# Side-chain changes in a nanobody directed at an exposed strand of HypA

An exposed β-strand poses a mixed chemical problem. Its backbone offers hydrogen bonds only to a partner in the proper alignment, while the side chains around it can be hydrophobic in one place and charged in the next. The site on the hydrogenase maturation factor HypA from unclassified Deltaproteobacteria was of this kind, with a strand bearing aliphatic and acidic residues next to a helix.

Target sequence: MHEVSLAIEIVRTIVDAATANGALRVESAEIELGDLTCVDPETLRFAFEVARKDTVAANCVLHIHPVALVVRCAACGFEGAQSREELFCPDCEQSSLSILKGRELRVLSIEVEDLQDA

Starting nanobody (VHH) sequence: QVQLVESGGGPVEAGGSLRLSCAASGRTLSTYSVAWFRQAPGKEREFLSVLQWGGGTPSIADSVKGRFTMSRDPAKITVYLQMNGLKPEDTAVYYCAAASGRIIPLGGYPGAYADWGQGTQVTVSS

This is the structural model for those sequences.
């Protein structure tokens, strides 16, 4: 996963949302980051701090919400959290796992400076 | 704080329509985002739609696009959810929620919404 490319896309999403709502400064953003993205949160945060420069998000603090990998076994109905290195269902040892959560990479919300004050 | 009260729920036959209302009071809504969510028994809350009170086109969740529309009436300080083509799967408690003008939600993240109504039950019979 290319953390720099992701940071650029996250900044673009934040800036577009702020601009569409007439905001001149973004103070923070909440994002979801799934375990299956294999993105290191601290590397992503560093790349974001570089990418945000000279934008309305220049001082935006990034809050990263990790999302654990959750799978469902089609064979026996097991449902639970699992390491991304695990290939088999822990209950029945079949390889029929589908992914319920853990692929997320999205901006949930942004906090802007009070528009009344701006 | 914004106080939100949902109404208009009730029983309806499959294929029918309902219009839910969310009356707001307390503070001025001019900078708020208002959203509709629903929660079926045993499931997580599901985002349905959001609009910025000051203007703009509502965002509608893909799962209900084409069947549900969101609107507002500034004179009554009320938002609406028009639900058409109702299915038994639409049975849930429907909630409205508000985010302050400092928070711009990009969809269905419940943590972006500080104020919630009590909910109104919609029950769709087959």

All structures and binding outcomes described here were computed, and none was measured.

The starting nanobody met the target through its third complementarity-determining region (CDR3). Binder Arg102, Ile104 and Leu106 formed backbone hydrogen bonds with target Val112, Ile110 and Leu108, respectively. Binder Ile104 and Leu106 also reached the helix, at target Asn21 and Ala17, and binder Arg102 formed salt bridges with target Glu27 and Glu111. Below, target residues are always identified as such, and all others belong to the binder.

## 1. Ile104Asn/Leu106Ile/Ala112Gly

Predicted affinity decreased sharply when Ile104Asn/Leu106Ile/Ala112Gly was made in the starting design. Ile104 had lain against target Asn21, Ile110 and Val112, and Leu106 against target Ala17, Val107 and Leu108, whereas Ala112 only grazed target Ser109. The mutant could not be placed reliably on the target. A polar amide at the largely hydrophobic site of Ile104 was a plausible cause, although the three changes were not separated.

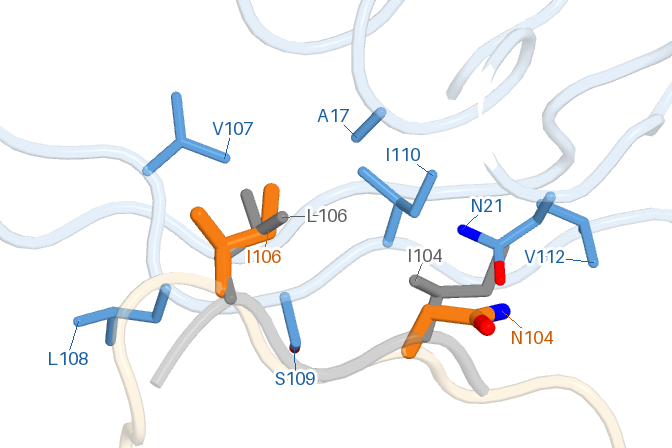
Leu106Ile and Ile104Asn near target Ala17, Asn21, Leu108 and Ile110, with old side chains in gray, new ones in orange and target residues in blue. Throughout, dashed lines are the polar contacts of just the one model drawn; the description keeps to bonds found in a majority of the models.

## 2. Arg102Tyr/Pro105Trp/Tyr109Met

Arg102Tyr/Pro105Trp/Tyr109Met caused a large decrease in predicted affinity relative to the starting design. Tyrosine removed the positive charge that had paired with target Glu27 and Glu111. Tryptophan added bulk where Pro105 had lightly touched target Leu108 and Ser109, and methionine replaced a ring that had rested on target Leu108. No dependable complex emerged, and any of these changes could have contributed.

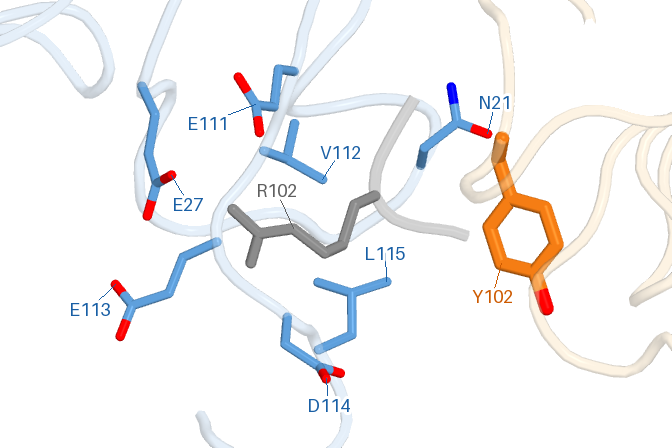
Arg102Tyr near target Glu27, Glu111 and Asp114, with the mutant laid onto the earlier design's pose.

## 3. Ile104Leu/Tyr109Asn

With Ile104Leu/Tyr109Asn, predicted affinity decreased. Leu104 kept the packing partners of isoleucine and the backbone bond to target Ile110, but Asn109 gave up the contact with target Leu108. Leu106 also stopped packing against that residue, and Arg102 lost its salt bridge to target Glu27. Either the altered branching at position 104 or the missing ring may have loosened the fit.

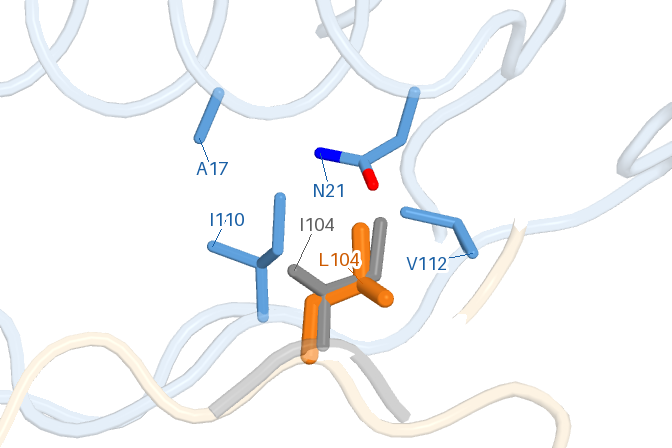
Ile104Leu among target Ala17, Asn21, Ile110 and Val112.

## 4. Ile103Val/Ile104Leu/Ala112Leu

The Ile103Val/Ile104Leu/Ala112Leu mutant had lower predicted affinity than the starting design. Each new side chain kept its predecessor's partners: Val103 lay on target Glu111, Leu104 on target Asn21, Ile110 and Val112, and Leu112 just reached target Ser109. Gly107 gained a backbone bond to target Leu108, while Arg102 and Leu106 lost the same contacts as in mutant 3. Both mutants contained Ile104Leu, which suggested, without proving, a preference for β-branched isoleucine there.

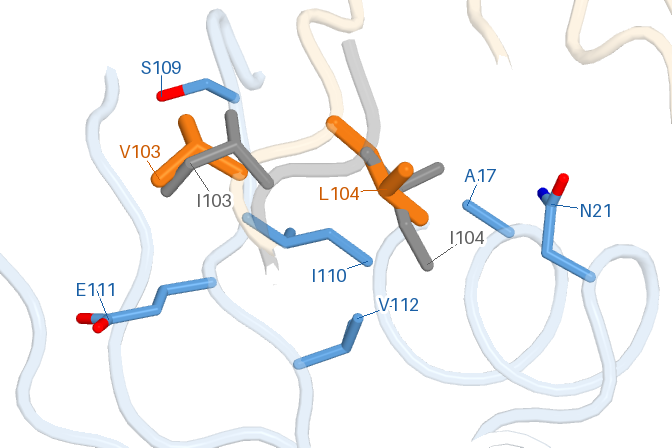
Ile104Leu and Ile103Val beside target Asn21, Ile110, Glu111 and Val112.

## 5. Arg102Val/Tyr109Met

Arg102Val/Tyr109Met decreased predicted affinity greatly, and the starting design remained the best design so far. No trustworthy binding arrangement was found. Short, neutral valine could not reproduce the salt bridges of Arg102 with target Glu27 and Glu111. As in mutant 2, however, the Tyr109 ring on target Leu108 was removed at the same time.

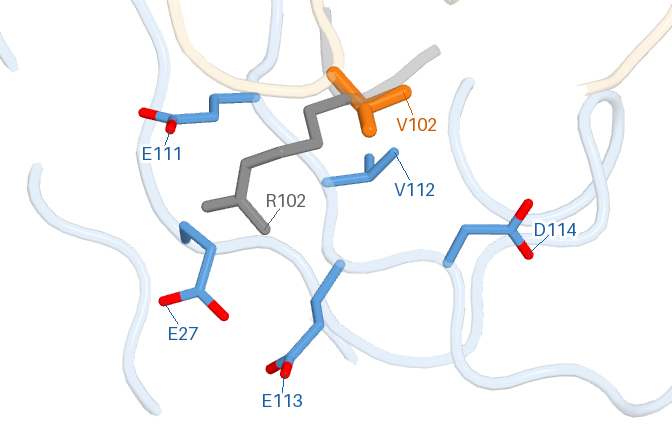
Arg102Val near target Glu27, Glu111, Val112 and Asp114.

## 6. Gly107Asn

The single change Gly107Asn increased predicted affinity and was carried forward. Glycine had made no lasting contact, whereas the asparagine side chain hydrogen-bonded to the backbone of target Val107. An amide can both donate and accept hydrogen bonds, and this one probably helped by extending the attachment along the strand. The Arg102 bridge to target Glu27 and the Leu106 packing on target Leu108 disappeared again, so neither was indispensable.

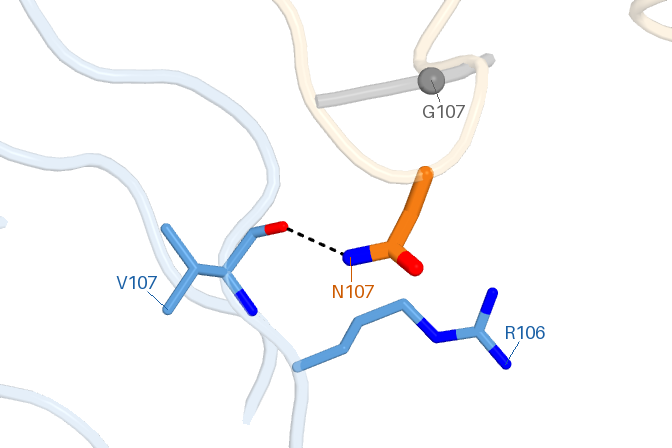
Gly107Asn next to target Arg106 and Val107.

## 7. Arg102Gln/Leu106Asn

Adding Arg102Gln/Leu106Asn to the Asn107 design produced a steep decrease in predicted affinity. Arg102 had paired with target Glu111, and Leu106 had covered target Ala17 and Val107. The mutant had no reliably defined position on the target. Its neutral amides supplied neither a charge nor a comparable hydrophobic surface, so two anchors may have weakened together.

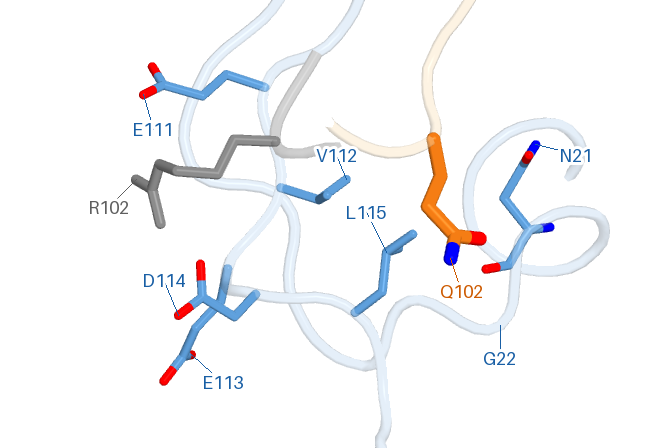
Arg102Gln near target Asn21, Glu111 and Asp114, with the mutant superimposed on the earlier design's pose.

## 8. Trp53Arg/Leu106Ile/Ala112Ser

Predicted affinity increased with Trp53Arg/Leu106Ile/Ala112Ser, and all three changes joined Asn107 in the best design so far. In CDR2, where tryptophan had made no persistent contact, Arg53 formed a salt bridge with target Asp114. Ile106 preserved the packing on target Ala17 and Val107 and the backbone bond to target Leu108. Ser112 turned a glancing contact with target Ser109 into a hydrogen bond.

Elsewhere, Glu44 paired with target Lys101, and Arg102 exchanged its bridge to target Glu111 for a hydrogen bond to the backbone of target Asn21 and packing on target Val112. The added polar contacts plausibly helped, but no single change could be credited.

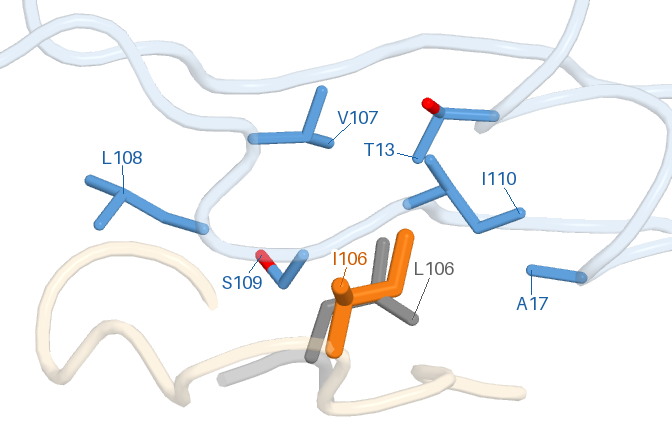
Leu106Ile among target Thr13, Ala17, Val107 and Ile110.

## 9. Tyr113Phe

Tyr113Phe lowered predicted affinity relative to mutant 8. Neither ring made steady contact with the target, so removing the hydroxyl presumably acted through the conformation of CDR3. Gly101 gained a hydrogen bond to target Glu111, Ile106 reached target Ile110, and Asn107 added a backbone bond to target Val107. Against this, the Glu44 salt bridge was lost, as was Asn107 packing on target Arg106 and Leu108. These exchanges did not clearly explain the decrease.

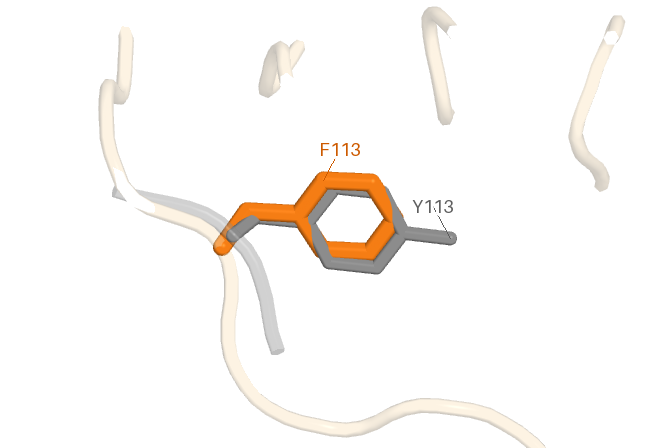
Tyr113Phe with the old binder laid onto the new pose and no target residue close enough to be drawn.

## 10. Arg53Pro/Arg102Lys/Asn107Asp

Arg53Pro/Arg102Lys/Asn107Asp led to a large decrease in predicted affinity. The binder shifted, and Pro53 offered no replacement for the salt bridge to target Asp114. Lys102 kept the backbone bond to target Val112 and paired with target Glu113, but lacked arginine's packing and its hydrogen bond to target Asn21. Asp107 lost all of asparagine's contacts with target Arg106, Val107 and Leu108. Both of these replacements have less capacity to donate hydrogen bonds, which may have mattered against exposed backbone.

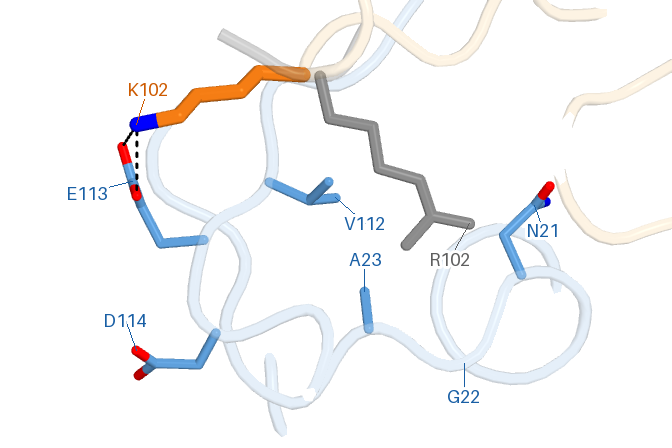
Arg102Lys near target Asn21, Val112, Glu113 and Asp114.

## 11. Ile103Leu/Gly108Ile/Ser112Leu

Predicted affinity fell far below that of mutant 8 with Ile103Leu/Gly108Ile/Ser112Leu. In an altered pose, residue 103 moved from target Glu111 to target Ser109. Ile108 lost the backbone bond that glycine had made with target Leu108, and Leu112 leaned on that target residue instead of hydrogen-bonding to target Ser109. Arg102 regained its original salt bridges, to little avail. Branched isoleucine may have denied the loop a shape open to glycine, although the other changes could also have displaced it.

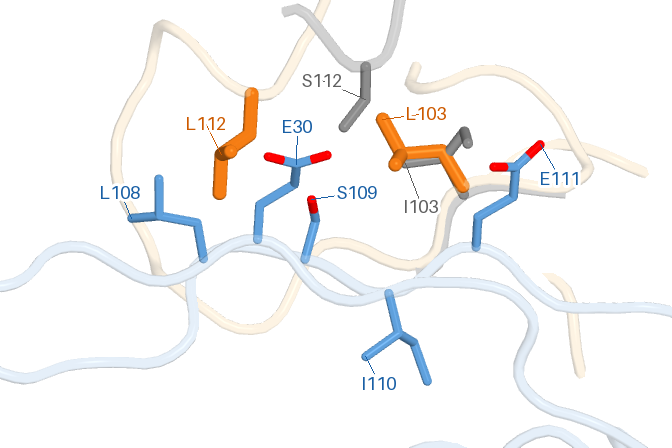
Ile103Leu and Ser112Leu beside target Glu30, Leu108, Ser109 and Glu111.

## 12. Gln52Asn/Tyr113Phe

Gln52Asn/Tyr113Phe increased predicted affinity over mutant 8, and this became the best design so far. Neither position engaged the target consistently before or after. The three contacts gained in mutant 9 reappeared, while the Glu44 bridge, Ile106 packing on target Val107 and Asn107 packing on target Leu108 were lost.

Mutants 9 and 12 differed only by Gln52Asn, so the shorter CDR2 amide was beneficial in the presence of Phe113. An indirect effect on how the loops sat was possible, but the contacts did not establish a mechanism.

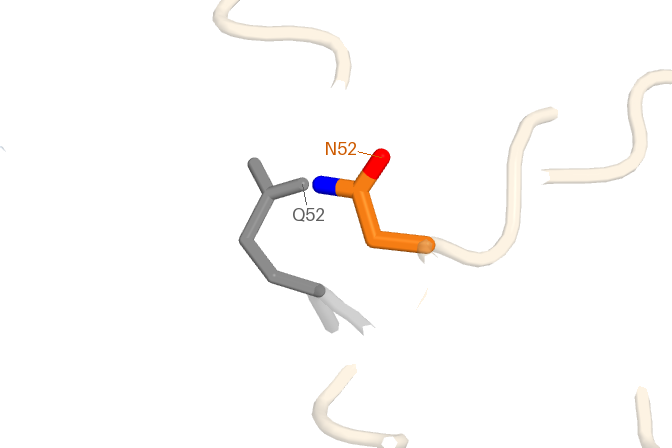
Gln52Asn, with no target residue near enough to be shown.

## 13. Arg102Trp/Ile103Arg

Arg102Trp/Ile103Arg sharply decreased predicted affinity relative to mutant 12. Arg102 had hydrogen-bonded to the backbone of target Asn21 and formed a salt bridge with target Asp114. Tryptophan did neither, although it kept the backbone bond to target Val112 and lay against target Val112 and Glu113. Arg103 hydrogen-bonded to target Ser109 rather than pairing with target Glu111, on which isoleucine had rested. The binder moved and lost the contacts gained in mutant 12, suggesting that a nearby acid was not enough to accommodate arginine.

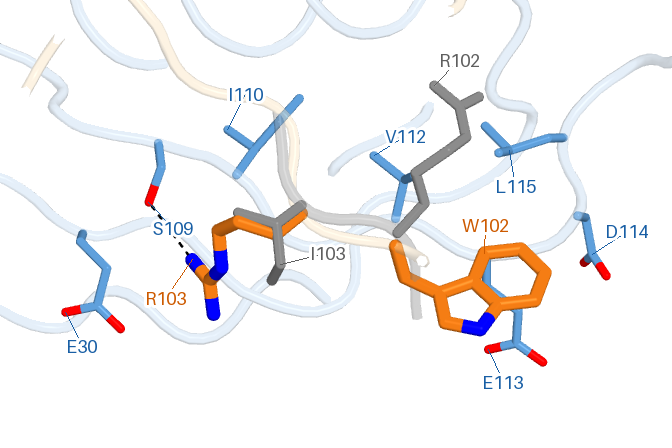
Arg102Trp and Ile103Arg near target Ser109, Val112, Glu113 and Asp114.

## 14. Ile103Tyr

Ile103Tyr was followed by a large drop in predicted affinity. Tyrosine still lay against target Glu111, but the nanobody repositioned, bringing Thr31 to target Leu115 and Asn52 to target Asn21. Gly101 lost its hydrogen bond, and Arg102 lost its bond to target Asn21 and its packing on target Val112. The ring was probably too large to fit without disturbing its neighbors.

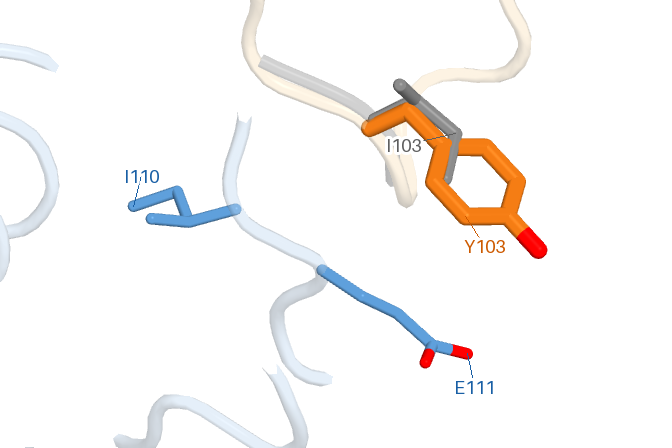
Ile103Tyr beside target Ile110 and Glu111.

## 15. Gly108Asp

Predicted affinity decreased greatly with Gly108Asp. Aspartate formed a salt bridge with target Arg106, but glycine's backbone bond to target Leu108 disappeared. So did the backbone bond from Asn107 to target Val107, Pro110 packing on target Ser109 and the Gly111 hydrogen bond to target Glu30. Glycine's small size or backbone freedom apparently supported this whole segment, and one new ion pair did not compensate.

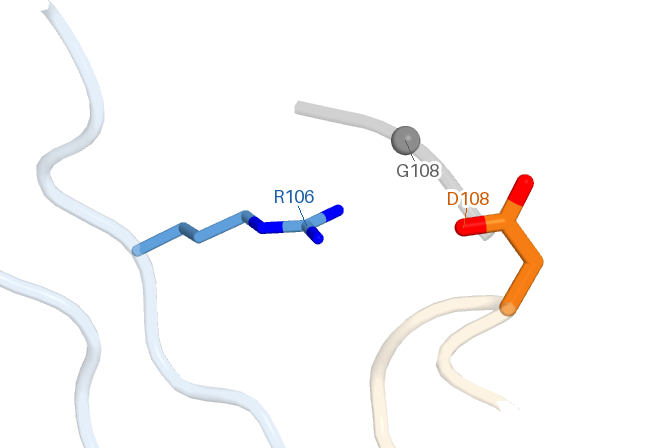
Gly108Asp next to target Arg106, with the old binder laid onto the new pose.

## 16. Gly101Leu/Asn107Tyr/Tyr109Trp

The Gly101Leu/Asn107Tyr/Tyr109Trp mutant showed decreased predicted affinity. Leu101 lost the backbone hydrogen bond to target Glu111 and only brushed target Asp114. Tyr107 engaged target Arg106 and Leu108 but gave up both bonds to target Val107. Trp109 spread over target Glu30, His65 and Leu108, where tyrosine had made only marginal contact. The pose changed, and Arg102 released target Asn21 and Asp114. The added aromatic packing seemed not to repay the lost polar contacts.

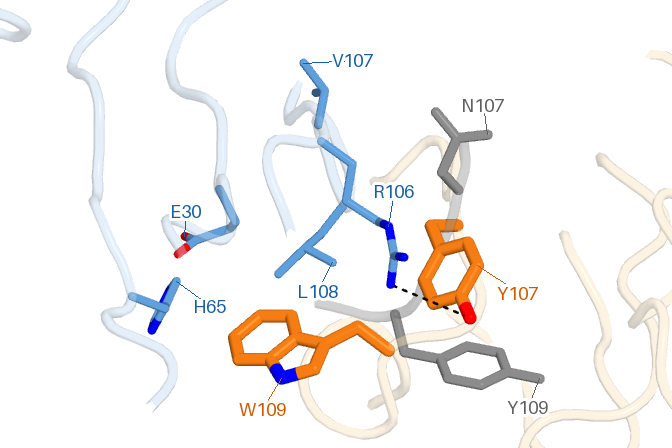
Asn107Tyr and Tyr109Trp among target Glu30, His65, Arg106, Val107 and Leu108.

## 17. Ile106Val

Ile106Val left predicted affinity essentially unchanged and was not retained. Valine kept the backbone bond to target Leu108 and the packing on target Ala17 and Ile110, and also touched target Val107 and Ser109. Ser112 gained a hydrogen bond to target Glu30, while the Asn107 side chain lost its bond to target Val107. The space between helix and strand appeared to accept either β-branched side chain.

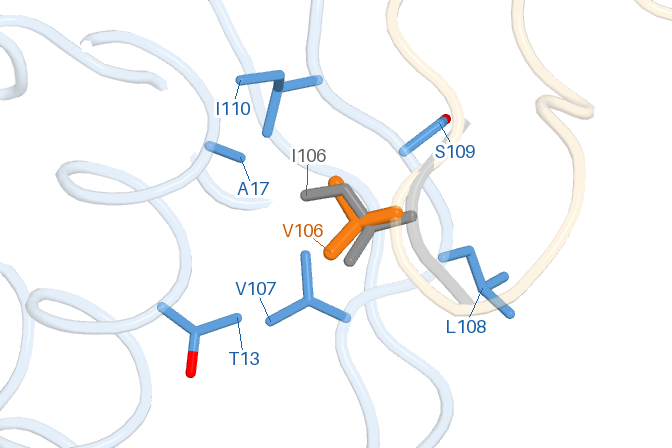
Ile106Val among target Ala17, Val107, Ser109 and Ile110.

## The final design and what the target favored

The best design overall was mutant 12, which carried Gln52Asn/Trp53Arg/Leu106Ile/Gly107Asn/Ala112Ser/Tyr113Phe. Its predicted affinity was far above that of the starting design, and its interface was modelled with confidence.

Final sequence: QVQLVESGGGPVEAGGSLRLSCAASGRTLSTYSVAWFRQAPGKEREFLSVLNRGGGTPSIADSVKGRFTMSRDPAKITVYLQMNGLKPEDTAVYYCAAASGRIIPINGYPGSFADWGQGTQVTVSS

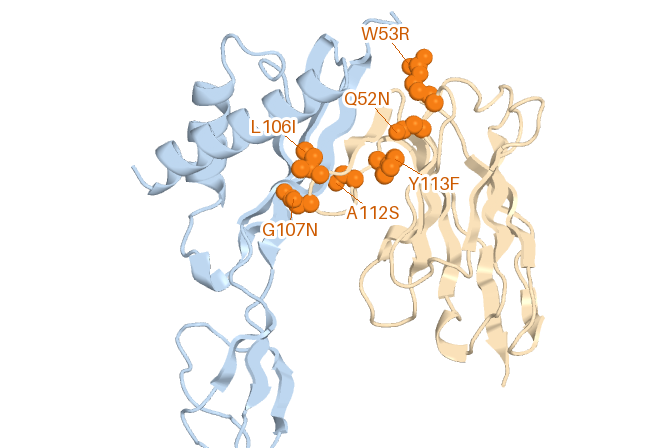
The whole final complex, with the target in pale blue, the binder in pale orange and side chains that differ from the start as orange spheres.

The predictions favored a CDR3 aligned with the target strand, with binder positions 102, 104, 106, 107 and 108 pairing backbone to backbone with target Val112, Ile110, Leu108 and Val107. Arginine was preferred at 102, where it reached target Asn21 and Asp114, although it was only ever replaced alongside other residues. Isoleucine suited 103, on target Glu111, and 104, between strand and helix. Position 106 accepted aliphatic leucine, isoleucine or valine. Asparagine at 107 added a hydrogen bond to the target backbone, and glycine was favored at 108.

Around this core, the predictions supported a small polar serine at 112, near target Glu30 and His63, and arginine at 53. Neither was tested alone, and the Arg53 salt bridge was absent from the final interface. Phe113 was favored only together with Asn52.

The predictions argued most directly against tyrosine at 103 and aspartate at 108. Combined changes also counted against replacing Arg102 or putting polar residues at 104 and 106. New salt bridges and larger aromatic contacts were generally disfavored when they came at the cost of the loop's alignment and its hydrogen bonds along the strand.